A nanobody against a Bradyrhizobium phasin

The surface this nanobody covers is helical, a mix of charged, polar and hydrophobic side chains on a phasin family protein from an unclassified Bradyrhizobium. All structures and outcomes here are computational predictions, plausible guesses rather than measured results.

The target: MAESKSSIQIPEQVKEMVEKAIEQAEQGVYRLIEAADKLASVVPNPTTDFSKKLLSMGAQNMNAAFDHARNLLRCSDLQEAANLQAQFLNAQFETASRQLKELYDTPGSDVETSKKSIEIK

The starting nanobody: DVQLQASGGGSVQAGGSLRLSCVASQNVSDFFQVGWYRQVPGSQRERVALIYRDSIDYAGSVEGRFTISRDNAKNSIYLQMNNLKPEDSAVYYCRAIRGRIYWGQGTQVTVSS

Modelled complex:
Amino acid sequence: MAESKSSIQIPEQVKEMVEKAIEQAEQGVYRLIEAADKLASVVPNPTTDFSKKLLSMGAQNMNAAFDHARNLLRCSDLQEAANLQAQFLNAQFETASRQLKELYDTPGSDVETSKKSIEIK
Amino acid sequence: DVQLQASGGGSVQAGGSLRLSCVASQNVSDFFQVGWYRQVPGSQRERVALIYRDSIDYAGSVEGRFTISRDNAKNSIYLQMNNLKPEDSAVYYCRAIRGRIYWGQGTQVTVSS
Repeated sequence: MAESKSSIQIPEQVKEMVEKAIEQAEQGVYRLIEAADKLASVVPNPTTDFSKKLLSMGAQNMNAAFDHARNLLRCSDLQEAANLQAQFLNAQFETASRQLKELYDTPGSDVETSKKSIEIK
Repeated sequence: DVQLQASGGGSVQAGGSLRLSCVASQNVSDFFQVGWYRQVPGSQRERVALIYRDSIDYAGSVEGRFTISRDNAKNSIYLQMNNLKPEDSAVYYCRAIRGRIYWGQGTQVTVSS
């Protein structure tokens, strides 16, 4: 009988380990974001709404990144992975453009302050 | 220590509607993120709709057809699914985040052509 197989595929046990590691990292990130959100709520601050908006955008971006990592881990071949990567980059470009426009239009924001500084120079 | 119970799945013909419900054991207003994922056998879970504080984020494939909402008095999250397509067939899971990630059990949605 010929030697039946020598697999070069990632073992399922390793994929499960990596998935769990991703989940633990994700929970850690959400705990940090939640802590920052609570601190922003406790201290009276004219930029509190702006800070919470940045935290919300960060959470959305991290959620997308962790979902993408899980999708890549479970791809069956390189062509599928390349397609997923291209789709992710396009989606993140659109998201970043929308987020930047939203921040640019927010009165009293750090972006508003930065625009003033640039204009003066 | 947070339990999520999803319900409302079923079978419908294409073009039909379903409303999914997810009841939390308590304190839905305390979660900074709640929402719905779905999974087709052999694929990874994919995002459907998320509420983060006051902002709502829909997957492009469901935008305009699905509406997520939250009822704090009933500790419930809802997903109204209109104009269903066979591609929407999946097991739907609710998810909530407060320091940890909590998943509900799945509810099956089947859309026949």

Numbering runs sequentially along each chain, without an antibody scheme. All mutations are in the binder, and each trial is compared with the template, the best design so far.

The first trial is Y52R+R53T, in CDR2. Tyr52 rests on the target's Leu55, Ser56 and Ala59, while Arg53 forms a salt bridge with target Asp37, close to target Lys52. The variant ranks far lower, and no reliable pose emerges. Losing the ring, the salt bridge or both could be responsible.

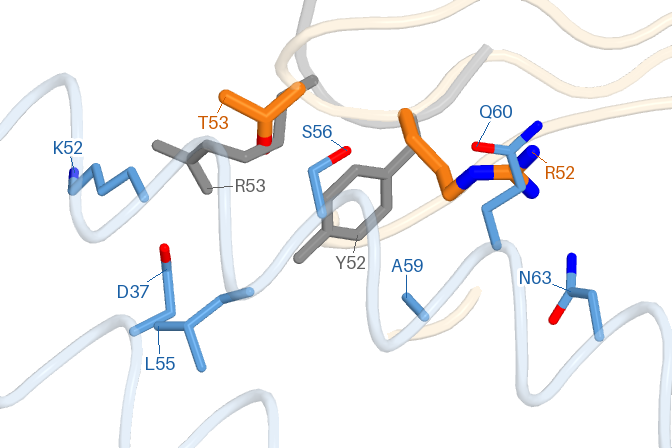
Y52R+R53T near target Asp37, Lys52, Leu55, Ser56 and Ala59, with old side chains gray, new ones orange and target residues blue. Only one of the repeated predictions is pictured each time, with dashes for its possible hydrogen bonds; the text follows the consensus of the predictions, so the two can differ.

Next comes Y52F+I97V, removing the hydroxyl from that same tyrosine and shortening Ile97, which lies against target Tyr30. The modelled interaction gets stronger, and this becomes the template. Phe52 covers the target's Ser56, Ala59, Gln60 and Asn63. Val97 stays on target Tyr30, which gains a hydrogen bond from binder Arg95. Slightly smaller side chains may seat better, though we cannot separate their contributions.

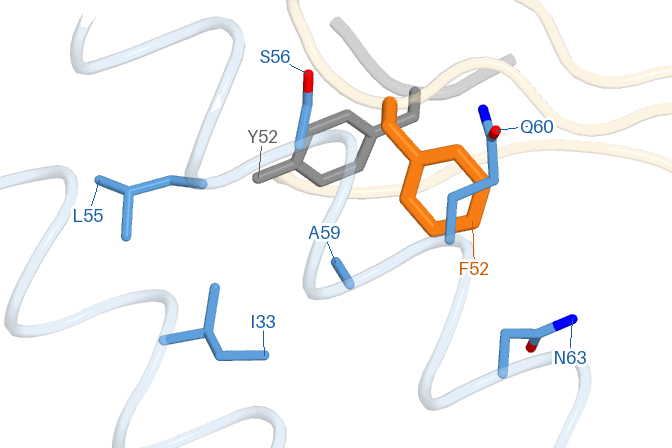
Y52F with target Leu55, Ser56, Ala59, Gln60 and Asn63.

In S55K+I101W, the outgoing Ser55 hydrogen-bonds to target Ser56. Ile101 touches the target's Glu26, Gln27 and Tyr30, and its backbone bonds to that glutamine. The pair is predicted to be very harmful, leaving the binder's placement uncertain. Tryptophan may be too bulky, or lysine's charge unwelcome.

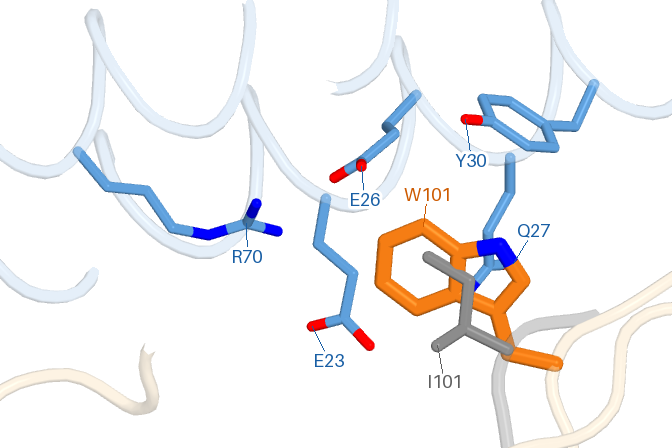
I101W with target Glu26, Gln27 and Tyr30.

Now consider F32Y+R100E. In the template, Phe32 of CDR1 contacts the target's Ile33, Glu34, Asp37 and Ala59, while Arg100 of CDR3 only grazes target Gln27. This design outperforms the template in silico, and we carry both mutations forward. Tyr32 keeps the ring's contacts, and Glu100 leans on target Gln27 and forms a salt bridge with target Arg31. Binder Gln33 gains hydrogen bonds to the target's Tyr30 and Asn63. Complementing the arginine's charge is a plausible benefit, but the hydroxyl may also contribute.

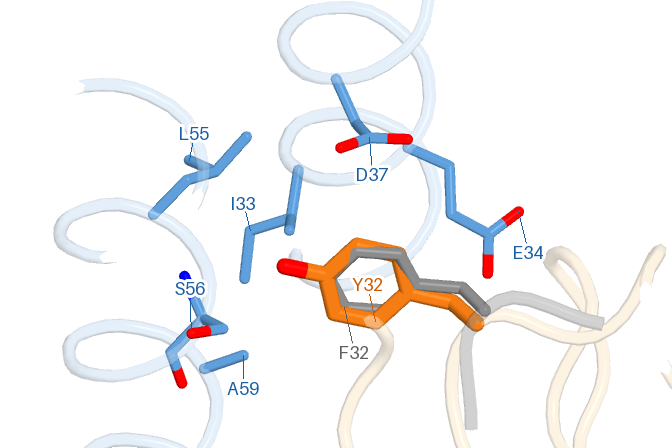
F32Y with target Ile33, Glu34, Asp37 and Ala59.

Y32F+E100D revisits both sites, taking the hydroxyl off the ring and shortening the acid that pairs with target Arg31. It ranks worse. The ring's contacts and the salt bridge survive, but Asp100 no longer rests on target Gln27, binder Ile101 loses its backbone bond there, and binder Gln33 loses its hydrogen bonds. Apparently a ring and a negative charge are not the whole story; reach, the hydroxyl or both also count.

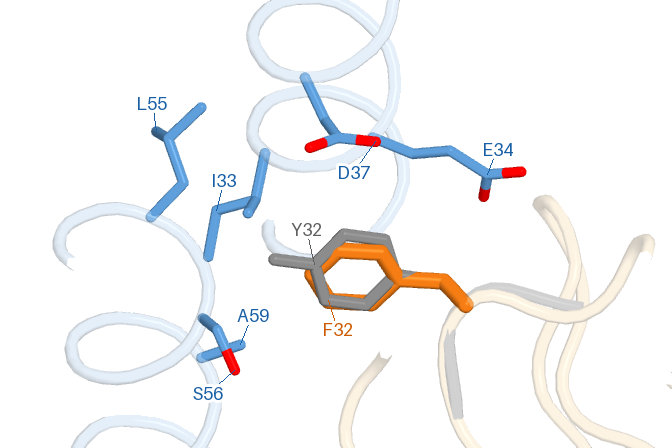
Y32F with target Ile33, Glu34, Asp37 and Ala59.

With Y32V+L50Q, we replace the tyrosine beside target Ile33 and Glu34, along with Leu50, which hardly reaches target Asn63. The ranking falls sharply, and the model cannot settle on a complex. Valine probably covers too little surface, although the glutamine may share the blame.

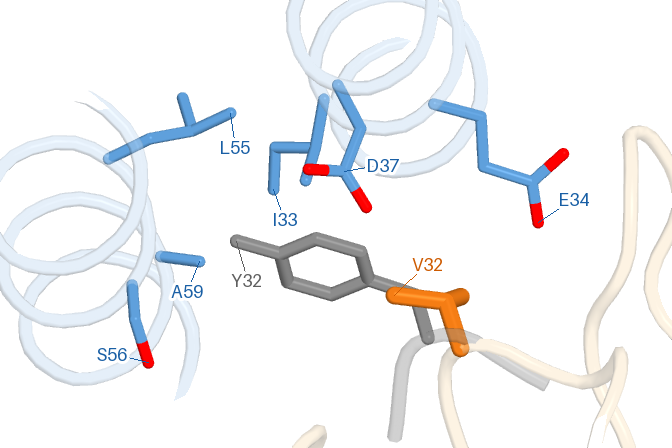
Y32V with target Ile33, Glu34, Asp37 and Ala59.

Y32I+F52E changes Tyr32 together with Phe52, which now lies over the target's Ala59, Gln60 and Asn63. This variant badly underperforms in silico and has no dependable pose. Both rings are gone, and burying a carboxylate against the target's alanine would likely be costly.

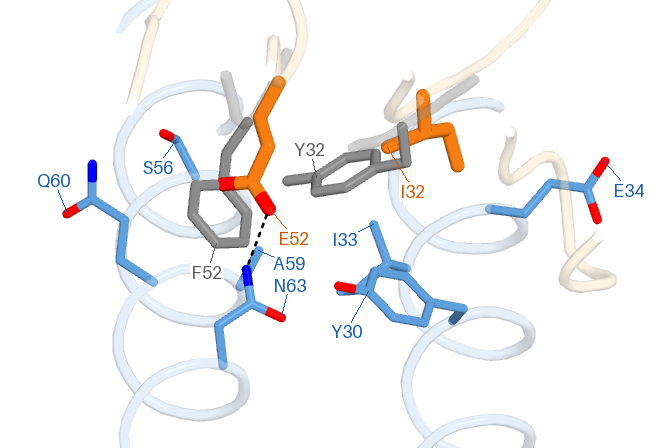
Y32I+F52E with target Ile33, Glu34, Ala59, Gln60 and Asn63.

In D57E+G99P, the original Asp57 touches target Gln60, and Gly99 uses its backbone to hydrogen-bond to target Glu34. The modelled interaction gets much weaker, and the binder shifts. Glu57 scarcely meets target Gln60. Pro99 presses on the target's Tyr30, Arg31 and Glu34 without the hydrogen bond, while binder Tyr32 leaves target Asp37 and Ala59. Proline has no backbone NH to donate, which may be part of the cost.

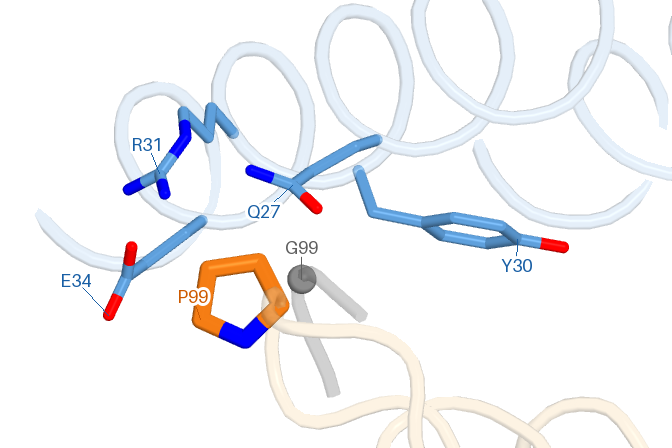
G99P with target Tyr30, Arg31 and Glu34.

Y32K is a single mutation of the ring that contacts the target's Ile33, Ala59 and the acidic Glu34 and Asp37. It is predicted to be very harmful, and no trustworthy pose is found. Despite the neighboring acids, a flexible positive side chain seems a poor substitute for a broad, flat one.

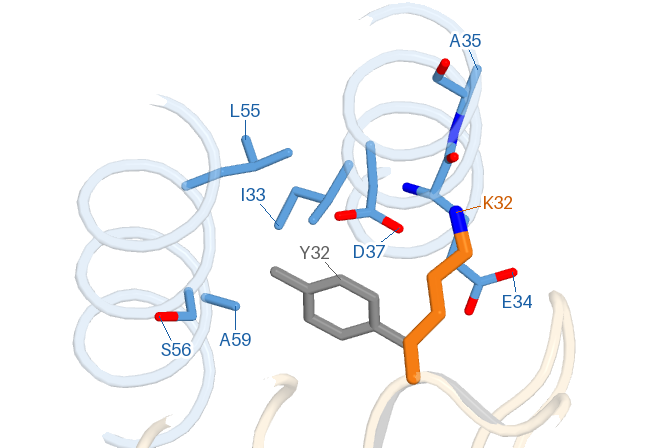
Y32K laid onto the template's pose, with target Ile33, Glu34, Asp37 and Ala59.

Y32P+G99A alters the tyrosine and glycine that both meet target Glu34. The pair ranks far below the template, with the docking unresolved. Proline removes the aromatic surface and constrains CDR1, while alanine might crowd CDR3; either could be enough.

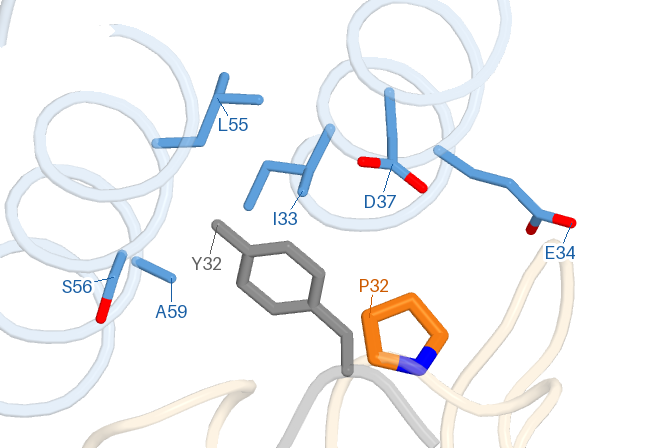
Y32P with target Ile33, Glu34, Asp37 and Ala59.

Then we have Q33M+G99E. Binder Gln33 hydrogen-bonds to the target's Tyr30 and Asn63, and Gly99 to target Glu34. The result ranks much worse. Met33 loses those bonds and merely brushes target Asn63, while the backbone of Glu99 bonds to target Arg31 instead. Lost polar contacts may matter, as may bringing an acid near the target's glutamate.

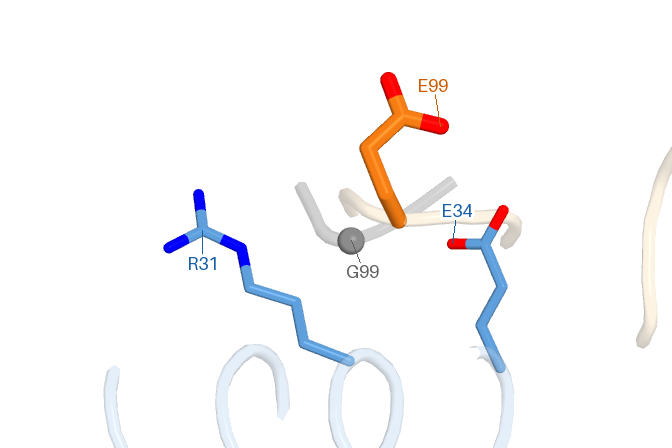
G99E with target Arg31 and Glu34.

R95W replaces a CDR3 arginine that forms a salt bridge with target Glu26 and hydrogen bonds to target Tyr30 and Asn63, despite sitting near target Arg70. Here the modelled interaction weakens greatly. Trp95 simply lies against target Tyr30, and binder Tyr32 slips off target Ile33 and Ala59. Aromatic contact apparently cannot replace the arginine's polar network.

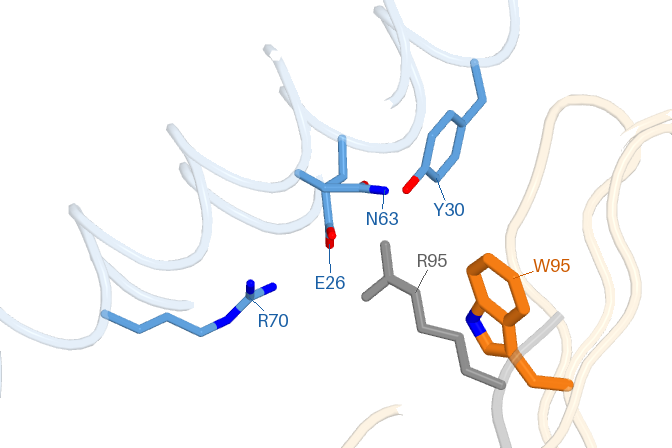
R95W with target Glu26, Tyr30, Asn63 and Arg70.

R95E+G99Y reverses the charge paired with target Glu26 and puts a ring on the glycine bonded to target Glu34. It underperforms heavily in silico, yielding no credible pose. Glu95 would presumably repel the target's Glu26, and Tyr99 may lack room.

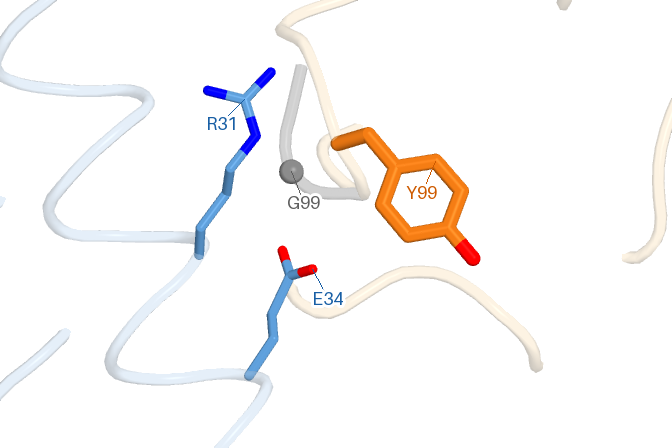
G99Y laid onto the template's pose, with target Arg31 and Glu34.

Y32M offers a flexible hydrophobic chain in place of the ring spanning the target's Ile33, Glu34, Asp37 and Ala59. It ranks far lower, and the pose moves. Met32 touches the target's Tyr30, Ile33 and Glu34, while framework Tyr37 on the binder loses its hydrogen bonds to target Asn63 and Asp67. The rigid ring probably helps orient the whole nanobody.

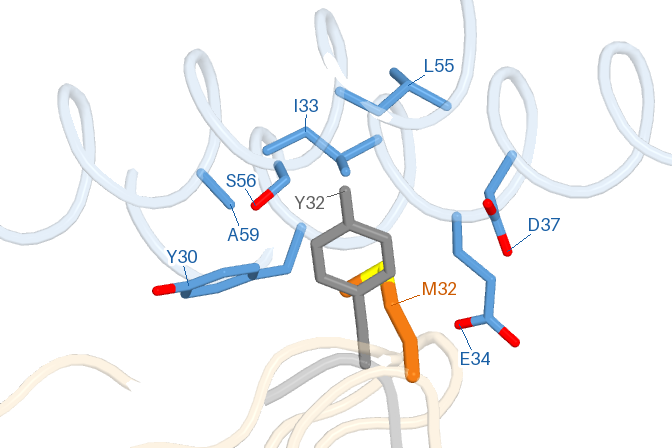
Y32M with target Tyr30, Ile33, Glu34, Asp37 and Ala59.

S55L swaps out a serine that now hydrogen-bonds to the target's Ser56 and Gln60. The mutation is predicted to be helpful, and it enters the template. Leu55 nestles against the target's Ser56, Met57 and Gln60, and binder Asp57 gains a hydrogen bond to that glutamine, although binder Gln33 gives up its own bonds. Covering the methionine with a hydrophobic side chain seems worth more than exposed hydrogen bonds that water can also supply.

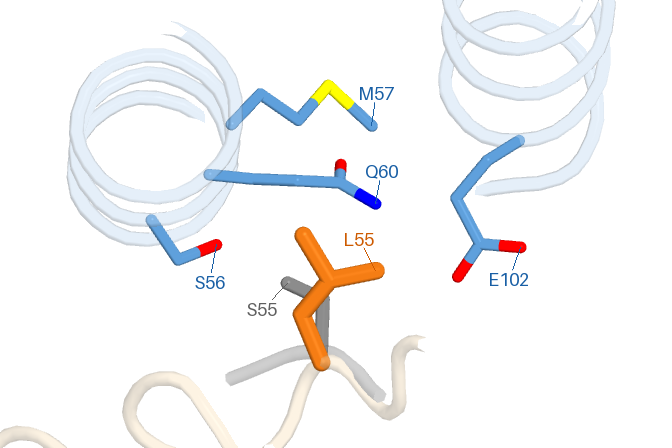
S55L with target Ser56, Met57 and Gln60.

R53Y changes the arginine that pairs with target Asp37 while lying close to the like-charged target Lys52. The variant ranks far worse. Tyr53 touches target Asp37 without a salt bridge, binder Tyr32 loses that aspartate, and binder Glu100 and Ile101 loosen from target Gln27. The salt bridge appears to outweigh any repulsion from the lysine.

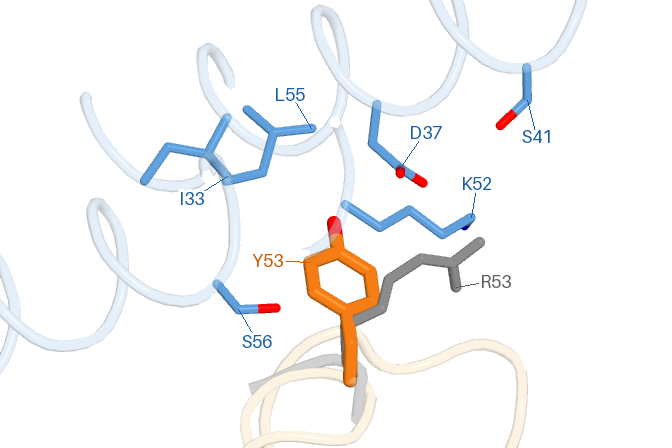
R53Y with target Asp37 and Lys52.

The best design overall therefore carries F32Y+Y52F+S55L+I97V+R100E. It ranks far better than the start, and its predicted interface is confident.

Its sequence: DVQLQASGGGSVQAGGSLRLSCVASQNVSDFYQVGWYRQVPGSQRERVALIFRDLIDYAGSVEGRFTISRDNAKNSIYLQMNNLKPEDSAVYYCRAVRGEIYWGQGTQVTVSS

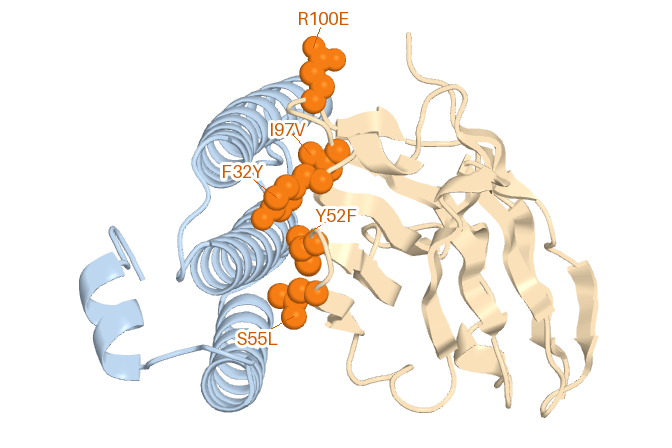
The whole final complex, with the target pale blue, the binder pale orange and side chains that differ from the start as orange spheres.

So what does this target want? The predictions favor an aromatic ring at binder position 32, over the target's Ile33, Glu34 and Asp37; in the final model, tyrosine there also hydrogen-bonds to the backbone of target Ser56. They favor arginines at binder positions 53 and 95, facing target Asp37 and Glu26, and leucine at binder position 55, against target Met57.

With less certainty, because these positions changed only in pairs, they favor binder Phe52 over target Ala59, Val97 and Ile101 against target Tyr30, Gly99 beside target Glu34, and Glu100 reaching target Gln27 and Arg31. The binder's framework Tyr37, never mutated, adds hydrogen bonds to target Asn63 and Asp67.

The clearest things to avoid are a nonaromatic residue at binder position 32 and trading either of those arginines for a ring. Charge at binder position 52 and any side chain at 99 also look risky. In these models, the surface favors close-fitting rings and hydrophobic side chains, held in place by well-matched salt bridges.